User: The target is a MarR family transcriptional regulator from Gemmatimonadota, possibly a single domain of it.

Target sequence: MPSQPSLRPFDIAVALRLVLVPEDRYEPLANALATSTSAVHRAVARLQQAGLCGVGTRTVNKEALREFLVHGVRYTFPPVHGPERTGLPTAGAHPALAASLGDQAGPRLVWPSEGGTTRGESLTPLFTGMTRVAQRDSRMHELLATVDLLRVGSDAQREAASALLARQITGDLSAN

Starting minibinder: SDALFASMNPARQRVVLLHQQLQEERAKKRRVGGPDKPIDDAIGDLEEELAQAKMVLEFVEAAEAERAQQ

Structure prediction before any mutation:
């Protein structure tokens, strides 16, 4: 029997990158995502099957993506916590998100990384190349941290993350 | 079926299952003896899934070790 097609955590990063740079060819896209062109082609095919990209295109359905991230991602890819480590800040620990959340930023969460300088509770990266992607592009770092906040956040934190995500994906009002 | 498998935490069970699936696909690849897009894609997908599952297992085991040490 054919297997049920399903999204993988990496496909989120592919979708978000295509929102930021809609015309990326497969090789630059794979380089930006710290992976192979084969992996990106497979991810795009899964996004198309899920209805997050149009059939035969790399055009992201931004509303569908936002709905999935806001309402679904915490159930499909729940957080896995680890011990305290030094790494790159994620979720409410990301500087841009912390600035927006103020007192509601929550605990310091990190992806363990040799290149990071933040000490905090570790959160398993959503996919193995996540820290490399974030190090290569600060816009991706903020987006992926926002996804993590949707995965780990309180109701209030997720509401704030949802508002940030809408601006980041649709290009609506500047967040300051 | 296997009591050892059933006694594993879920993260380790997933690593074992993915490793077995990857071995099966690699055996198919060897029998074909050349490029085969469905098999090559399945191997790539399983390698990525296995890498992620091993990372998750590492976090789970590290957290368990810290709790055991108090």
């Amino acid at each position: 029997m054919p297997s049920q097609p399903s999204l993988r955590p990496f496909d989120i990063a592919v979708a978000l990158r295509l929102v930021l740079v809609p015309e990326d060819r497969y090789e630059p896209l794979a380089n930006a995502l710290a992976t192979s062109t084969s992996a990106v082609h497979r991810a795009v095919a899964r996004l198309q099957q899920a209805g997050l990209c149009g059939v035969g295109t790399r055009t992201v359905n931004k509303e569908a993506l936002r709905e999935f991230l806001v309402h679904g991602v915490r159930y499909t890819f729940p957080p896995v916590h680890g011990p305290e480590r030094t790494g790159l800040p994620t979720a409410g620990a990301h500087p841009a998100l912390a600035a927006s959340l103020g007192d509601q930023a929550g605990p310091r969460l990190v992806w363990p990384s040799e290149g990071g300088t933040t000490r905090g509770e570790s959160l398993t990266p959503l996919f193995t190349g996540m820290t490399r992607v974030a190090q290569r592009d600060s816009r991706m770092h903020e987006l992926l941290a926002t996804v993590d906040l949707l995965r780990v956040g309180s109701d209030a934190q997720r509401e704030a993350a949802s508002a940030l995500l809408a601006r980041q994906i649709t290009g609506d009002l500047s967040a300051n | 079926s296997d009591a050892l498998f059933a006694s594993m935490n879920p993260a380790r069970q997933r690593v074992v299952l993915l490793h077995q699936q990857l071995q099966e696909e690699r055996a198919k690849k060897r029998r074909v003896g050349g490029p085969d897009k469905p098999i090559d894609d399945a191997i790539g997908d399983l390698e990525e899934e296995l890498a992620q599952a091993k990372m998750v297992l590492e976090f789970v085991e590290a957290a368990e070790a810290e709790r055991a040490q108090q």

How does this design sit on the target?

Model: All structures and binding changes here are predicted by computer, not measured. The binder lays its third helix along the target. At one end, its Asp41, Asp45, Glu48 and Glu49 face the target's Arg8, Arg42 and Arg46. In the middle, its Gln52 and Met55 meet the target loop from Thr124 to Thr128. Farther along, its Val56, Phe59, Ala62 and Glu66 rest mostly on target strands. This design is our first reference.

User: Binder Glu49 lies against the target's Arg8 and forms a salt bridge with it. What does E49D do?

Model: It gives a predicted gain and becomes the reference. Asp49 keeps the same contacts, while binder Gln52 loses its hydrogen bond to the backbone of target Pro125. The shorter side chain may hold its charge in place with less flexibility to give up, but the contacts alone don't explain the gain.

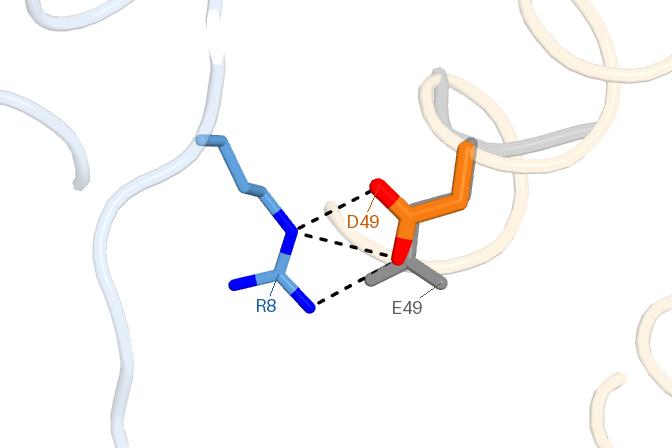
E49D beside the target's Arg8, with the old side chain gray, the new one orange and target residues blue. In every panel, a dashed line is a polar contact in that particular model; only those that persist from model to model count as bonds in the text.

User: What about A51L? The binder's Ala51 only grazes target Thr128.

Model: The predicted effect is neutral, so the reference stays. Leucine hardly reaches Thr128 either, which suggests that its extra bulk finds little to rest on.

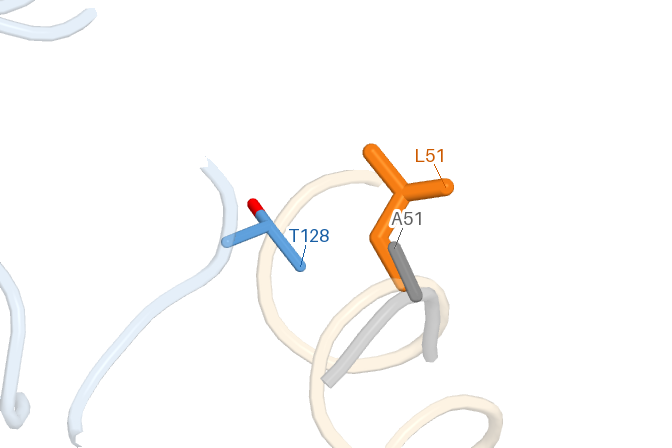
A51L with the target's Thr128.

User: Binder Asp45 touches the target's Arg8 and pairs with Arg8, Arg42 and Arg46. How does D45E fare?

Model: It ranks about the same and is not kept. Glu45 pairs with Arg8 and Arg46 and leans on Arg42, whose salt bridge passes to binder Asp41. Binder Asp49 also stops packing against Arg8. The longer acid seems to redistribute the pairings without improving them.

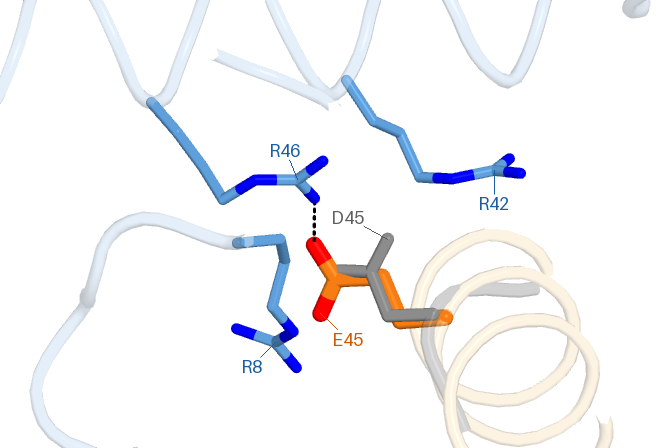
D45E among the target's Arg8, Arg42 and Arg46.

User: Gly44 of the binder makes only light contact with target Arg42. What happens with G44P?

Model: The calculation disfavors it, and glycine stays. Pro44 and binder Asp45 now press against Arg42, but binder Asp41 loses its packing there and Glu48 its salt bridge. Proline lacks the backbone NH that a helix needs, so it may distort this stretch and misalign the neighboring acids.

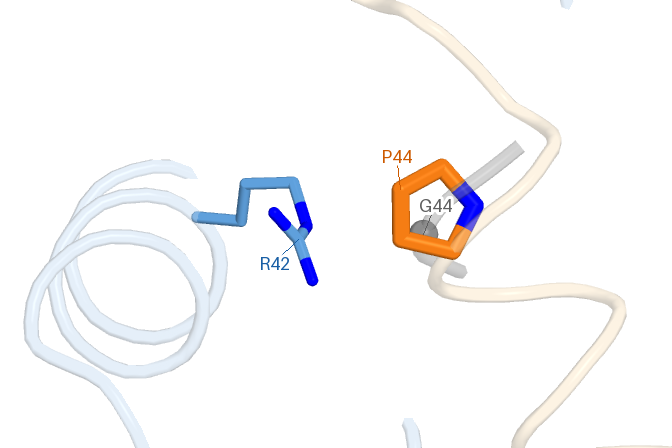
G44P next to the target's Arg42.

User: The binder's Phe59 rests on target Pro112 and the run from Ser122 to Pro125. What is the result of F59M?

Model: This design ranks better and takes over as the reference. Met59 keeps Pro112, Ser122 and Thr124, and trades Leu123 and Pro125 for Val80 and Gly82. Binder Gln52 also recovers its hydrogen bond to the Pro125 backbone. A flexible, unbranched chain probably follows this surface more closely than a rigid ring does.

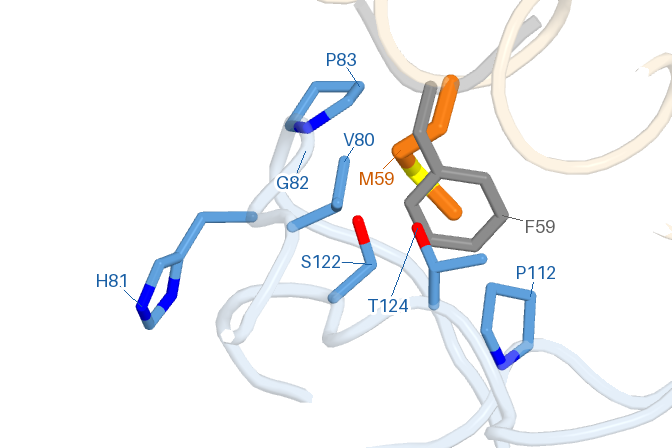
F59M with the target's Val80 to Pro83, Pro112, Ser122 and Thr124.

User: Binder Asp41 sits against target Arg42. What does the calculation make of D41W?

Model: It finds no real change, so Asp41 remains. Tryptophan spreads over the target's His41, Arg42 and Ala45, while binder Gln52 loses its bond to the Pro125 backbone. These changes may offset each other, or this end of the interface may simply contribute little.

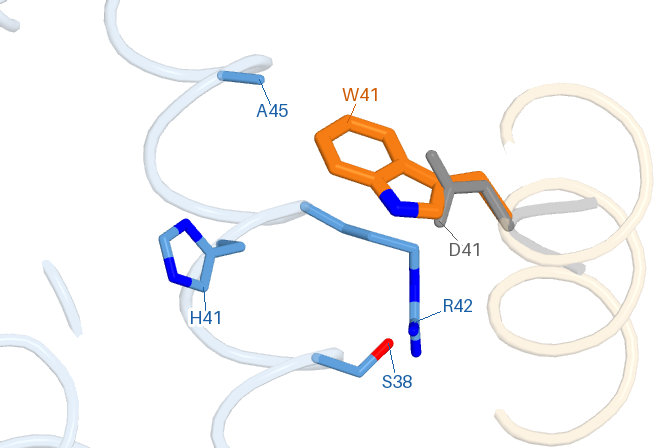
D41W near the target's Ser38, His41, Arg42 and Ala45.

User: Back at binder Asp45, with its salt bridges to the target's Arg8, Arg42 and Arg46, how does D45N compare?

Model: It ranks level with the reference and is set aside. Asn45 still touches Arg8 and makes hydrogen bonds to Arg42 and Arg46. Elsewhere, binder Gly44 loses a backbone hydrogen bond to Arg42, and Met59 leaves target Val80. A polar group that accepts hydrogen bonds appears sufficient here, even without a charge.

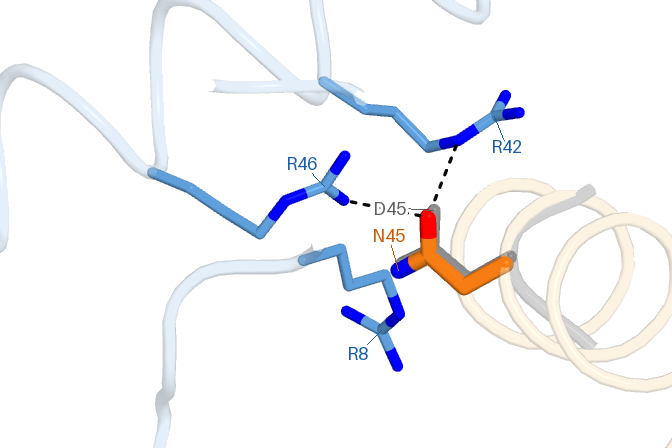
D45N with the target's Arg8, Arg42 and Arg46.

User: The binder's Gln52 hydrogen-bonds to the backbone of target Pro125 and Leu126. What comes of Q52L?

Model: There is no clear predicted gain or loss, and the reference holds. Leucine cannot make those bonds and settles against target Pro9, while binder Met55 loses touch with target Phe127. Either the new packing compensates, or glutamine's bonds add little.

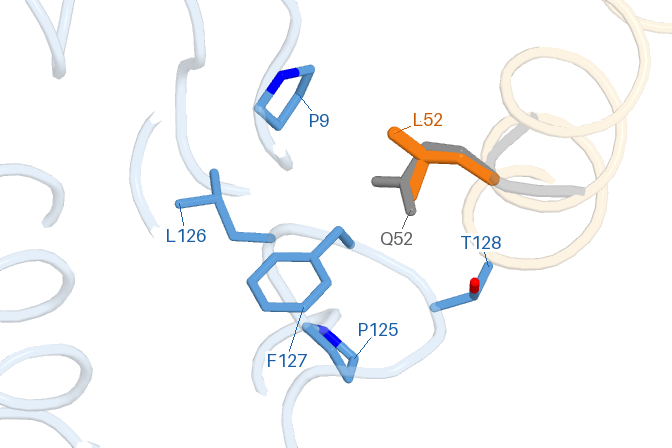
Q52L with the target's Pro9 and Pro125 to Thr128.

User: Binder Ala62 lies on target Pro83. How does A62I rank?

Model: It ranks worse, so alanine is retained. Ile62 still meets Pro83, but binder Met59 no longer reaches target Val80. The bulky, branched side chain may prop the helix away from the strand, and isoleucine also suits a helix less well than alanine.

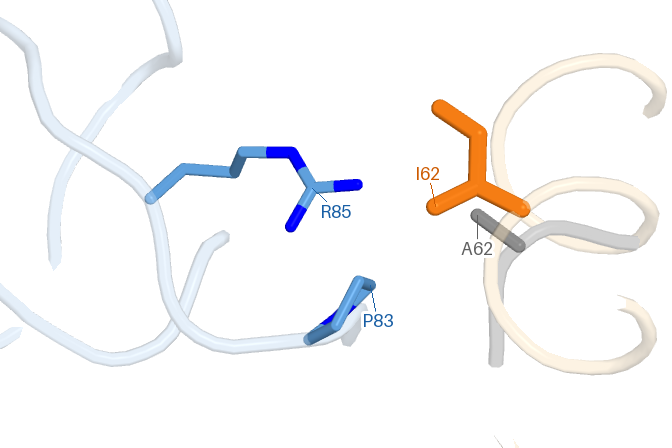
A62I beside the target's Pro83 and Arg85.

User: Asp49 of the binder has both packing and a salt bridge with target Arg8. What about D49L?

Model: The predicted loss is large, and the edit is dropped. Leu49 still lies against Arg8, but the salt bridge is gone, as is binder Gly44's backbone bond to target Arg42. A likely reason is that leucine crowds a charged group while offering it no polar partner.

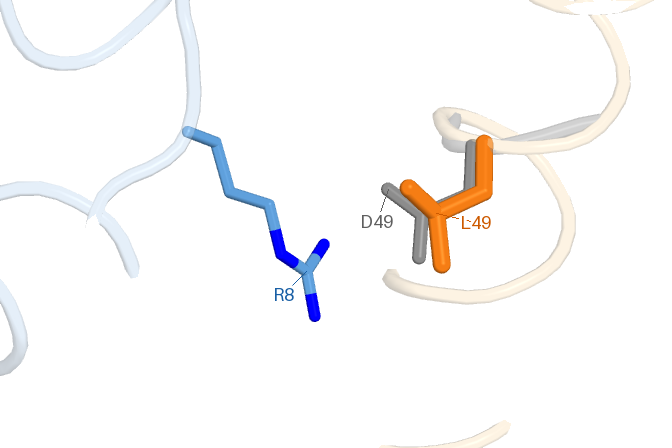
D49L against the target's Arg8.

User: Binder Gln52 still bonds to the backbone of target Pro125 and Leu126. What is the effect of Q52E?

Model: The calculation is indifferent to it, so the reference is unchanged. Glu52 gives up those bonds and rests on target Phe127. A negative charge at glutamine's length seems to bring no advantage.

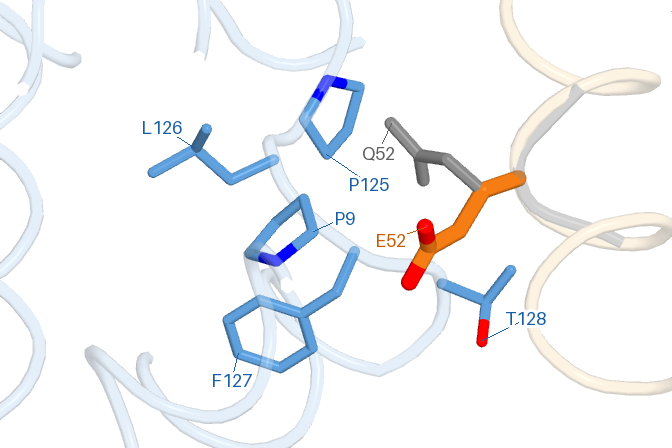
Q52E with the target's Pro9 and Pro125 to Thr128.

User: The binder's Met59 touches target Val80, Gly82, Pro112, Ser122 and Thr124. How does M59L do?

Model: The predicted effect is negative, and methionine stays. Leu59 keeps Pro112 and Thr124 and picks up Pro83, but misses Val80, Gly82 and Ser122. Binder Met55 also comes off target Phe127, and Gly44 loses its bond to target Arg42. Since phenylalanine also trails methionine, shape and flexibility probably matter beyond being nonpolar.

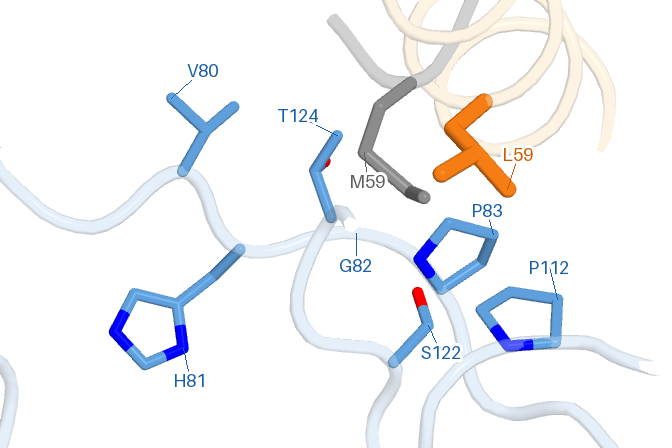
M59L with the target's Val80 to Pro83, Pro112, Ser122 and Thr124.

User: Binder Met55 nestles against the target's Thr124, Pro125, Phe127 and Thr128. What does M55E do?

Model: It is strongly disfavored by the calculation and is discarded. The prediction cannot place this design on the target reliably, so there are no new contacts to describe. Presumably, burying a carboxylate where methionine covers proline and phenylalanine costs too much in lost water contacts.

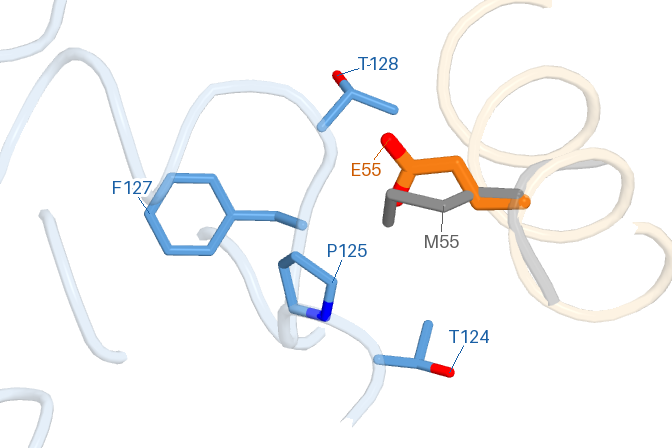
M55E laid onto the reference's pose, with the target's Thr124, Pro125, Phe127 and Thr128.

User: What if binder Asp49, which touches and pairs with target Arg8, receives the edit D49Q?

Model: The design ranks much as the reference does, and aspartate remains. Gln49 lies against Arg8 without a salt bridge. Binder Asp45 loses its packing on Arg8 and its pairing with target Arg42, and Gly44 loses its bond to Arg42 too. Set beside leucine, this suggests that polarity matters more than charge at this position.

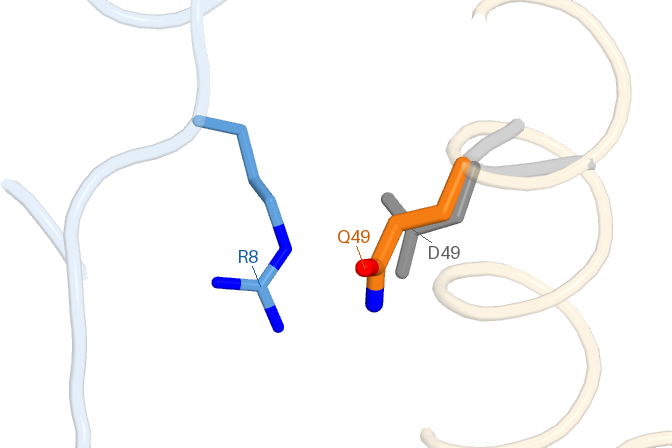
D49Q beside the target's Arg8.

User: And Q52D, replacing the binder glutamine that bonds to the backbone of target Pro125 and Leu126?

Model: The calculation favors it, making this design the new reference. Asp52 rests on target Phe127 and hydrogen-bonds to both the backbone and the side chain of Thr128. Glutamate has the same charge and brings no predicted gain, so the shorter reach probably matters, placing the carboxylate where Thr128 can donate to it.

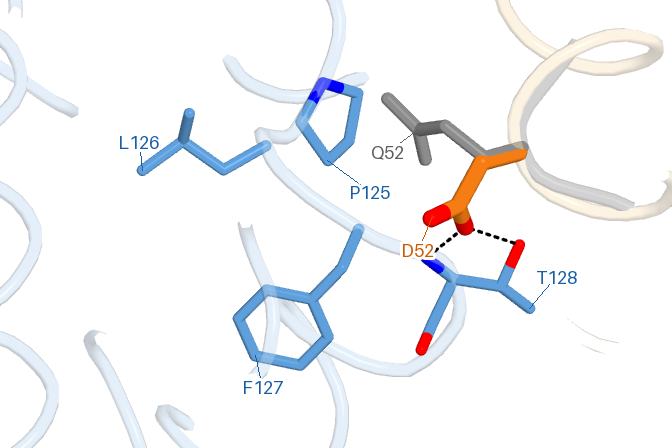
Q52D with the target's Pro125, Leu126, Phe127 and Thr128.

User: In this reference, binder Asp49 still touches and pairs with target Arg8. How does D49L fare here?

Model: It gives a predicted loss, less severe than before, and is not carried forward. Leu49 again contacts Arg8 without a salt bridge, and binder Gly44 again loses its bond to target Arg42. The repeat supports the inference that this position needs a polar side chain.

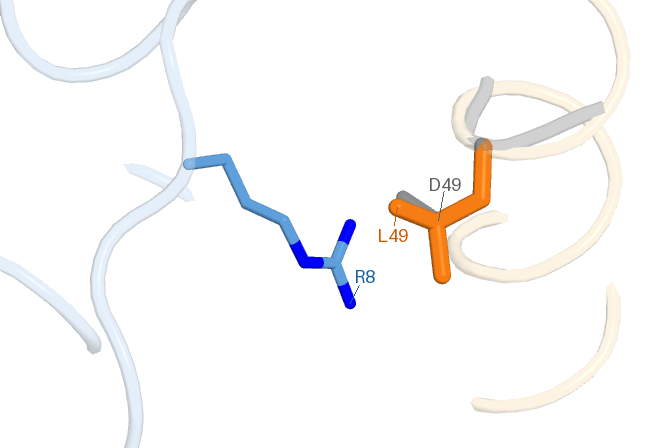
D49L with the target's Arg8, in the design carrying Asp52.

User: Which design is best overall?

Model: The one combining E49D, F59M and Q52D. It ranks far better than the start, and its interface is predicted with confidence.

Final sequence: SDALFASMNPARQRVVLLHQQLQEERAKKRRVGGPDKPIDDAIGDLEEDLADAKMVLEMVEAAEAERAQQ

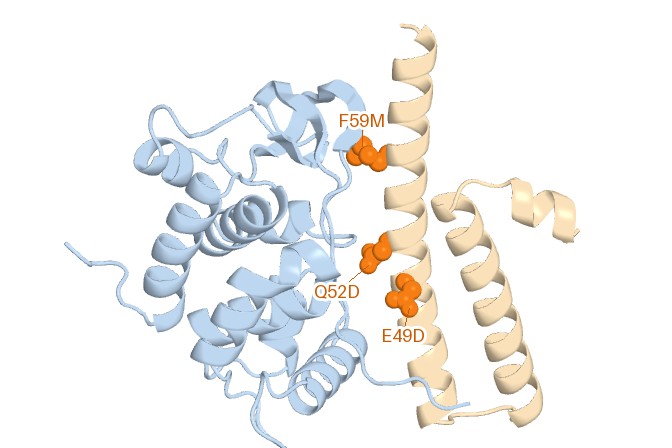
The whole final complex, with the target pale blue, the binder pale orange and the side chains that differ from the start as orange spheres.

User: So what does this target want from a binder?

Model: The predictions favor a helix with a polar, largely acidic stretch followed by a nonpolar one. Facing the target's arginines, binder position 49 does well with aspartate, tolerates glutamine and does less well with glutamate. Position 45 accepts aspartate, glutamate or asparagine, with Glu48 pairing with target Arg42 nearby. At binder position 52, the calculation prefers a short aspartate that bonds to target Thr128.

The nonpolar stretch appears to rely on Met55, covering the target's Thr124 to Thr128 loop, and on a flexible Met59 against target Gly82, Pro112, Ser122 and Thr124. Binder Val56 on target Val80 and a small Ala62 on target Pro83 flank them.

The predictions argue against glutamate at binder position 55, leucine at 49, phenylalanine or leucine at 59, isoleucine at 62 and proline at 44. Extra bulk at 41 or 51 brings no predicted gain.